Substitutions in a nanobody against an Acidobacteriota cofactor biosynthesis protein

Target, the dinitrogenase iron-molybdenum cofactor biosynthesis protein from Acidobacteriota bacterium: MIVDGKCPVAEGWAVTVVVAKEDKKEEKCIMKVAVSTLGKTMEDKIDPRFGRAQGFVFYDTESGDSEYTGNGENIALAQGAGTQTAQFIADKGVEMVISGHFGPKAAQVLQTAGIQMKEAEPAWTVKEAIEQLVKG

Starting nanobody (VHH): QVQLVESGGGLVQAGGSLRLSCAASGSISGILREGWYRQAPGKQRELVATIFAYGHISYADSVKGRFTISRDNAKNTVYLQMNSLKPEDTAVYYCRHRLQEGERRVAYWGQGTQVTVSS

Computed backbone of the complex, before any changes:
């Protein structure tokens, strides 16, 4: 049974012992989401590339705030862009990443870092991807 | 089932040090990442430091060089050594761990420990 869709924040040692039912949805326990984008804002289109994405919007599910960071150093790499981008995303505390395609090496790093991968429709804006894959 | 308990917070003068502990009780397996967050009054909760299951460690820019995260596997405890503390480090500090439990990824939070740095 899913507990209202939110991770327990105030549950310490006592509450966890009493109600430790394991019905939580993974998506509803996500604090920070990265979305690859061709622009810089929630209204811009997603970038279908993960490793060589132009940049990422980072969305905080608790506050609803977003920030943009470019991916320029990883775009220029002759090789390893996907794995370097994956580690960059992980270092930002991301728990879910939305993009168009994840190469197998990037996917392996993301999985090892505990990051859920979601593929967006190519025509979506960042906002639409979040509405469909995080909020829905 | 896992419960996380933070300890080691308190009041300290600027320039001082504290060591926070996050002890996990119960059987813990499937660790993906372990980390510390903090929240000052009126501000968003922010990531401070992370240890990934694979051994990679990352820090927020604001604490690099001053804070060190570490893990004692025998005690199932994660530490945050905080040196050169500043008034801006004043916050409630929470540990948050993500684990793979069967087919599901879950997250656990501690209840938080207050750190107050006086000038």
């Amino acid at each position: 049974m899913i507990v209202d869709g939110k991770c327990p924040v105030a549950e310490g040692w006592a509450v966890t012992v009493v109600v430790a039912k394991e019905d939580k949805k993974e998506e509803k326990c996500i604090m920070k989401v990265a979305v690859s984008t061709l622009g810089k804002t929630m209204e811009d289109k997603i970038d279908p590339r993960f490793g060589r994405a132009q940049g990422f919007v980072f969305y905080d599910t608790e506050s609803g705030d977003s920030e943009y960071t470019g991916n320029g150093e990883n775009i220029a790499l002759a090789q390893g862009a996907g794995t370097q981008t994956a580690q960059f995303i992980a270092d930002k505390g991301v728990e879910m990443v939305i993009s168009g395609h994840f190469g197998p090496k990037a996917a392996q790093v993301l999985q090892t870092a505990g990051i859920q991968m979601k593929e967006a429709e190519p025509a979506w804006t960042v906002k639409e991807a979040i509405e469909q894959l995080v909020k829905g | 089932q896992v419960q996380l308990v933070e300890s080691g917070g308190g009041l300290v003068q600027a320039g001082g040090s504290l060591r926070l502990s996050c002890a996990a009780s119960g059987s813990i397996s499937g660790i993906l990442r372990e980390g510390w967050y903090r929240q000052a009054p009126g501000k968003q909760r922010e990531l401070v430091a992370t240890i990934f299951a694979y051994g990679h460690i990352s820090y927020a820019d604001s604490v690099k060089g001053r804070f060190t995260i570490s893990r004692d596997n025998a005690k199932n405890t994660v530490y945050l050594q905080m040196n050169s503390l500043k008034p801006e480090d004043t916050a409630v500090y929470y540990c948050r761990h993500r684990l793979q439990e069967g087919e599901r990824r879950v997250a656990y939070w501690g209840q938080g420990t207050q750190v107050t740095v006086s000038s």

Residues are numbered sequentially along each chain, without an antibody scheme. All structures and outcomes here were computed, and none was measured.

The site combined helical and loop surfaces. The binder's CDR2 lay against target helix residues Q87, A90, D91, T112 and A113, while CDR1 met the target at V94, A113 and G114. CDR3 arginines paired with target E26 and E95, and the framework reached target M31, E62, S63 and D65. Each step made one substitution in the template, meaning the best design so far.

Step 1. L32N, in CDR1, scored far below the template. The leucine had packed against target G114, and the asparagine variant could not be docked with confidence. Glycine leaves its backbone open to close packing, and a polar amide was probably a poor cover for that surface.

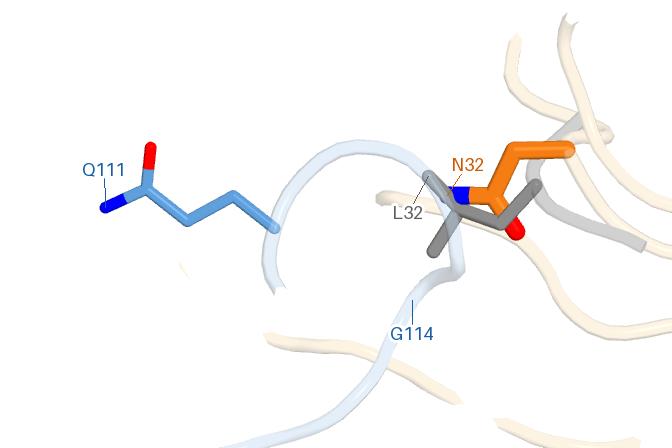
L32N overlaid on the template pose near target Q111 and G114, with the old side chain gray, the new one orange and target residues blue. The close-ups each come from a single predicted structure, whose polar contacts are dashed; the discussion ignores those that don't recur across predictions.

Step 2. With R104H in CDR3, the design scored far below the template. The arginine had only grazed target E22 and K25, and no reliable pose emerged with histidine. Losing a positive charge near several acidic residues may have mattered, but such faint contacts do not explain so large a drop.

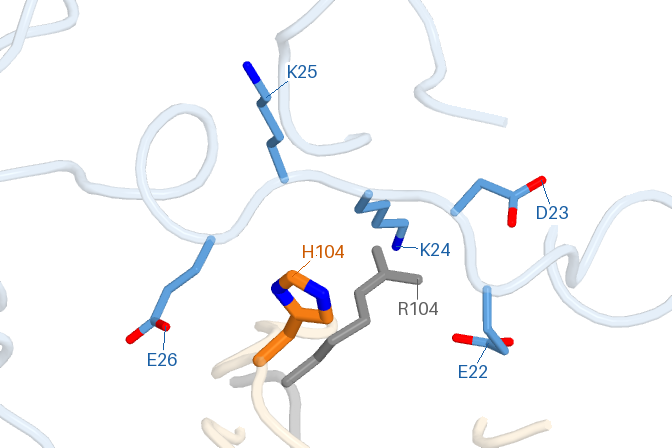
R104H overlaid on the template pose beside target residues E22 to E26.

Step 3. F52K, in CDR2, also scored far below the template. The phenyl ring had rested on target A90 and A113, and with lysine the binder's placement became uncertain. Alanine methyl groups offer a nonpolar surface, where a flexible, charged side chain would probably fit badly.

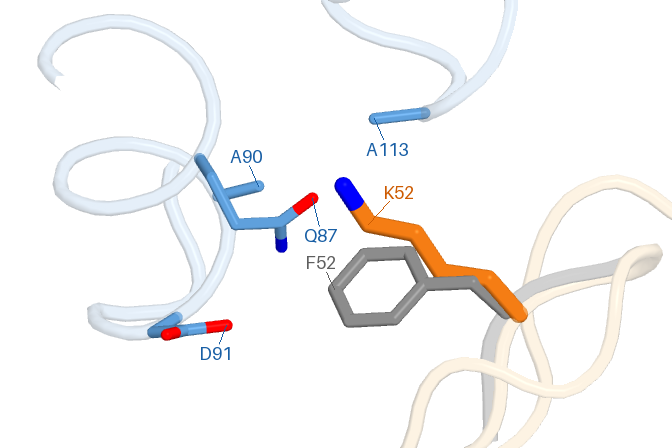
F52K overlaid on the template pose among target Q87, A90, D91 and A113.

Step 4. The CDR1 substitution R33K scored far below the template. The arginine had hydrogen-bonded to the backbone of target V94 and A113, whereas the lysine variant had no dependable pose. Since the charge was preserved, the likely loss was the reach and broad guanidinium group that let arginine bridge separate stretches of backbone.

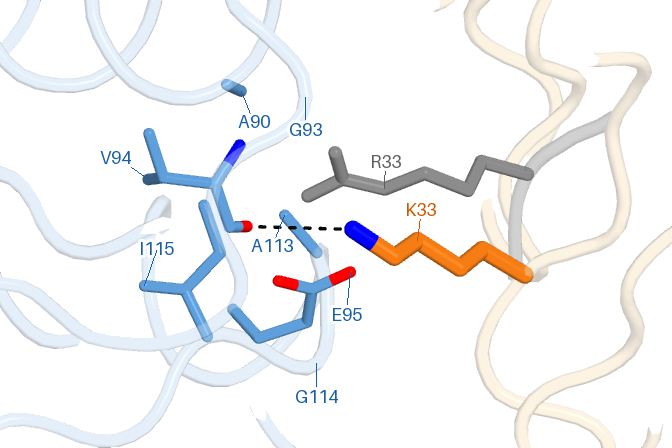
R33K with target residues including V94, A113 and G114.

Step 5. H56T left the design scoring far below the template. This CDR2 histidine had hydrogen-bonded to target Q87 and D91 and lain against Q87. The threonine variant was not confidently placed. Threonine can form hydrogen bonds too, but was probably too short to span these residues on neighbouring helix turns.

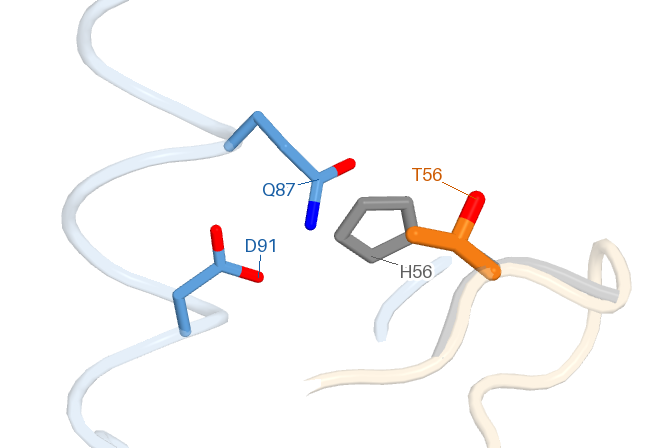
H56T overlaid on the template pose beside target Q87 and D91.

Step 6. F52I scored far below the template. The ring's packing on target A90 and A113 gave way to an uncertain pose. Isoleucine is hydrophobic, so nonpolar character alone was evidently insufficient, and a branched chain may have been unable to replace a flat face.

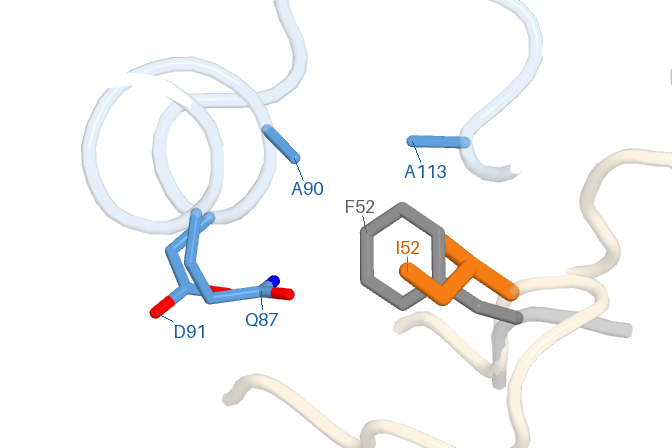
F52I overlaid on the template pose near target A90 and A113.

Step 7. F52G, at the same position, scored far below the template as well. No trustworthy pose remained. Removing the side chain would leave target A90 and A113 uncovered and could loosen CDR2, which suggested that the ring filled space the interface needed.

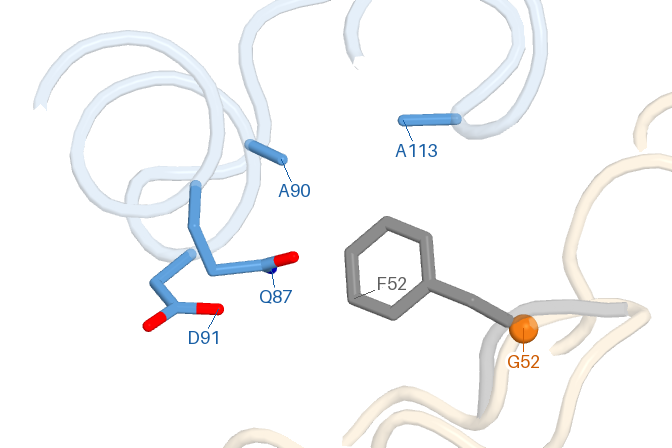
F52G overlaid on the template pose with target Q87, A90, D91 and A113.

Step 8. R105P, in CDR3, scored above the template and replaced it. The arginine had packed against target E26 and formed a salt bridge with it. The pose shifted, and proline settled against target G114 and Q116 instead. A compact side chain may have let the loop sit more comfortably, outweighing the lost ion pair.

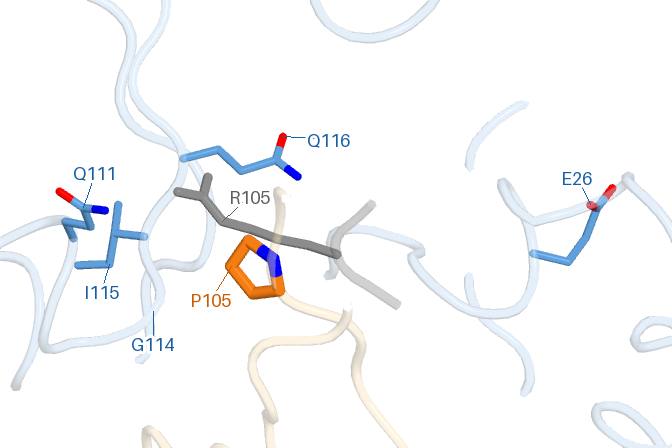
R105P with target residues including E26, G114 and Q116.

Step 9. Adding A53S in CDR2 gave a design that scored above the template. The alanine had made no consistent contact with the target, and serine only brushed target T112. The hydroxyl might have steadied the loop, but this contact does little to explain the gain. The design carrying both R105P and A53S became the template.

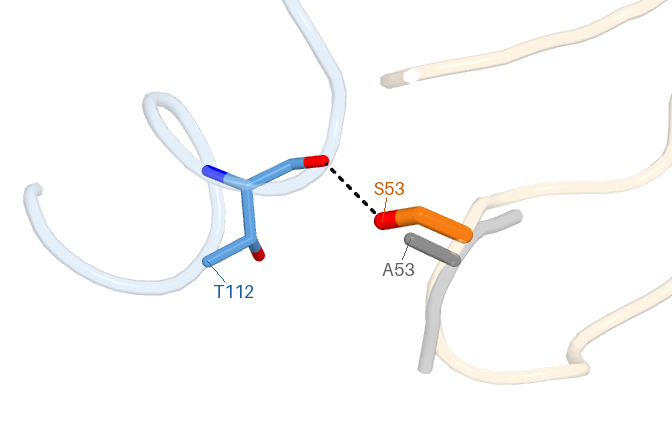
A53S beside target T112.

Step 10. L32I scored far below the template. Leucine by now packed against target T112 as well as G114, and isoleucine kept only G114. In the shifted pose, binder P105 left target Q116, and binder R104 came close to the like-charged target K25. Together with L32N, this suggested that the position needed leucine's shape as well as its hydrophobicity.

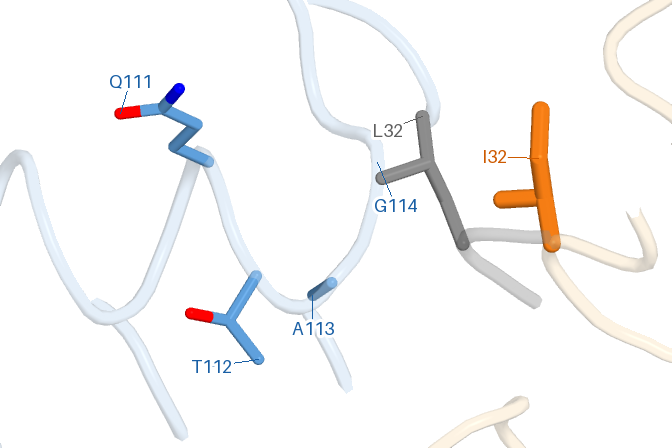
L32I against target residues Q111 to G114.

Step 11. The F52Y variant scored far below the template. Tyrosine retained the packing on target A90 and A113 and added a hydrogen bond to the A90 backbone. However, the pose moved, and binder Y54 no longer packed against target Q87. Making room for the hydroxyl may have displaced CDR2 at a cost greater than the new bond repaid.

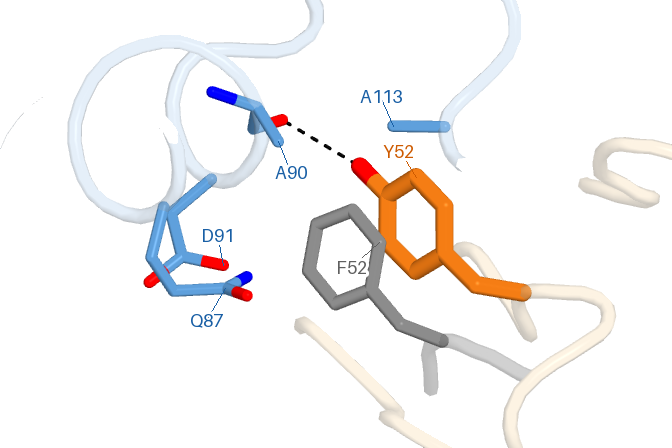
F52Y among target Q87, A90, D91 and A113.

Step 12. R98L, in CDR3, scored about level with the template, which was kept. Arginine had packed against target E95, formed a salt bridge with it and hydrogen-bonded to the target G114 backbone. Leucine simply packed on G114, in a shifted pose that took binder P105 off target Q116. Nonpolar packing may have offset the lost polar contacts, and binder R96 was still available to pair with target E95.

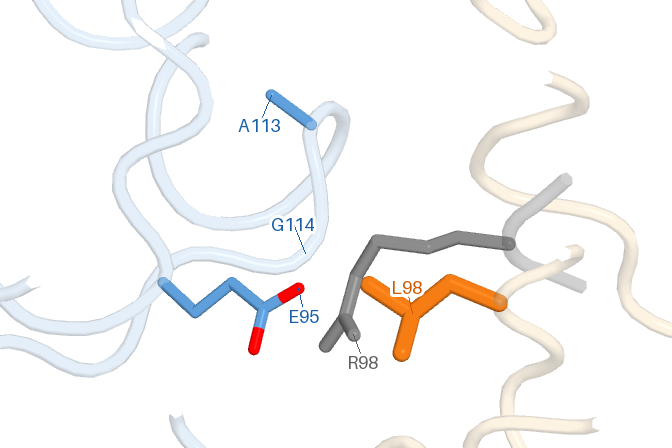
R98L near target E95, A113 and G114.

Step 13. With R96W, also in CDR3, the design scored far below the template. Arginine had hydrogen-bonded to the backbone of target C29, lain against M31 and formed a salt bridge with E95. Tryptophan held no lasting contact. As the pose shifted, binder W109 lost target M31 and binder P105 lost target Q116. The bulky, neutral ring apparently could not serve a spot that called for both reach and charge.

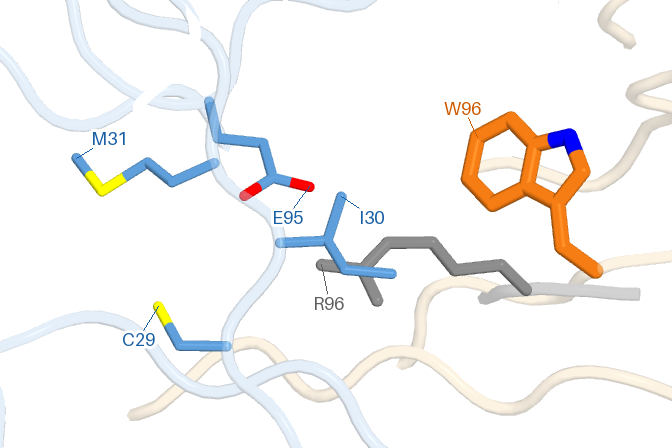
R96W with target C29, I30, M31 and E95.

Step 14. F52H scored far below the template. Histidine kept a flat ring in place of the one covering target A90 and A113, yet yielded no convincing pose. Its ring is smaller and more polar. Taken together, the substitutions here suggested a close requirement for phenylalanine's size, shape and nonpolar surface.

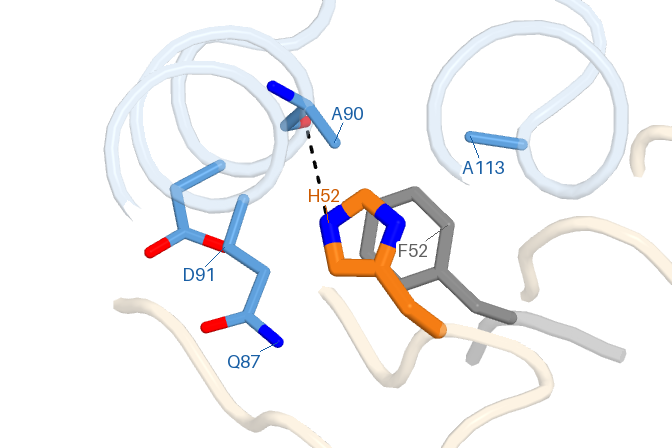
F52H near target Q87, A90, D91 and A113.

Step 15. The CDR2 substitution Y54R scored far below the template. Tyrosine had hydrogen-bonded to target Q87 and packed against Q87, T112 and A113. The arginine variant could not be positioned reliably. Arginine can donate hydrogen bonds, but its flexible, charged chain probably could not reproduce the ring's broad contact with these helical surfaces.

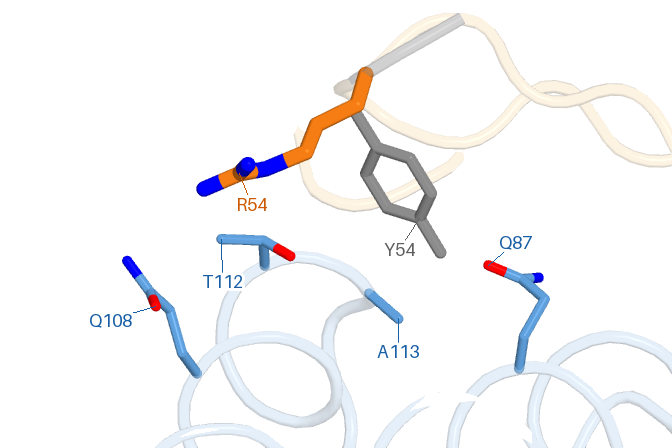
Y54R overlaid on the template pose among target Q87, Q108, T112 and A113.

Step 16. P105T scored about the same as the template and was not carried forward. Proline had packed against target Q116, while threonine, in a shifted pose, lightly touched target G114 and Q116. The gain in step 8 therefore may have owed more to replacing the long arginine than to proline's rigidity or packing.

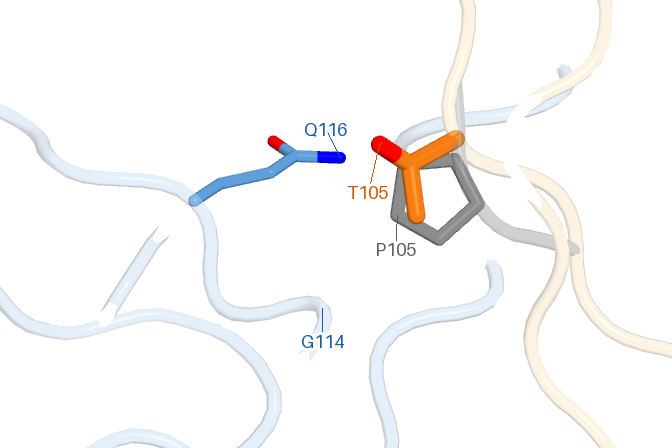
P105T beside target G114 and Q116.

Step 17. Y108F, in CDR3, scored on a par with the template, which stayed in place. Tyrosine had made only glancing contact with target P8, and phenylalanine made no persistent contact. The hydroxyl appeared to contribute little at this edge of the interface.

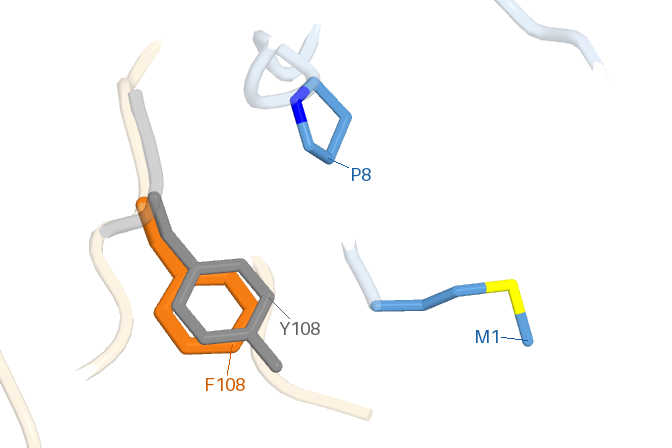
Y108F near target M1 and P8.

The best design was the template from step 9, carrying A53S and R105P. It scored far above the starting nanobody, and its interface was predicted with confidence.

Final sequence: QVQLVESGGGLVQAGGSLRLSCAASGSISGILREGWYRQAPGKQRELVATIFSYGHISYADSVKGRFTISRDNAKNTVYLQMNSLKPEDTAVYYCRHRLQEGERPVAYWGQGTQVTVSS

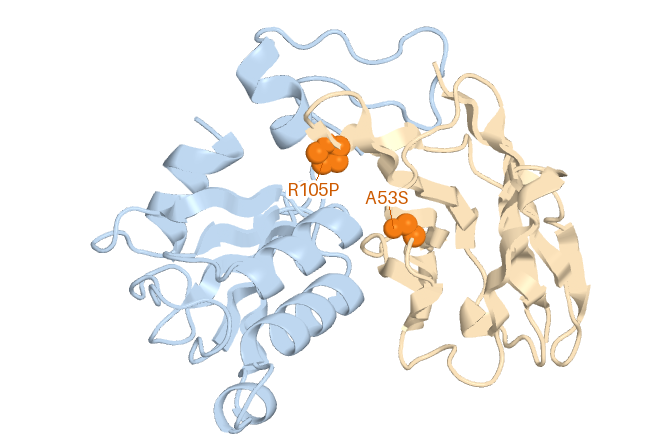
The final complex, with the target pale blue, the binder pale orange and the side chains changed from the start as orange spheres.

The predictions favored a closely fitted CDR1 and CDR2. On the binder, that meant leucine at 32 against target T112 and G114, and arginine at 33 reaching the backbone of target V94 and A113. It also meant phenylalanine at 52 over target A90 and A113, tyrosine at 54 across target Q87, T112 and A113, and histidine at 56 bonding to target Q87 and D91. Serine was preferred to alanine at 53, for unclear reasons.

In CDR3, they favored arginine at 96, linking target C29, M31 and E95, and arginine at 104, which formed a salt bridge with target E26 in the final model. A compact proline or threonine suited 105, while 98 tolerated leucine and 108 phenylalanine. Framework residues, whose roles were not tested, completed the modelled interface: binder Y37, R45 and W109 gathered around target M31, with binder R45 also pairing with target E62 and binder Q44 with target D65.

The changes to avoid, according to these predictions, were added polarity at binder positions 32 and 52, a bulky ring at 96, and even conservative swaps at closely fitted positions, such as L32I, R33K and F52Y. An extra hydrogen bond or salt bridge did not guarantee a better design, and overall fit appeared to matter more.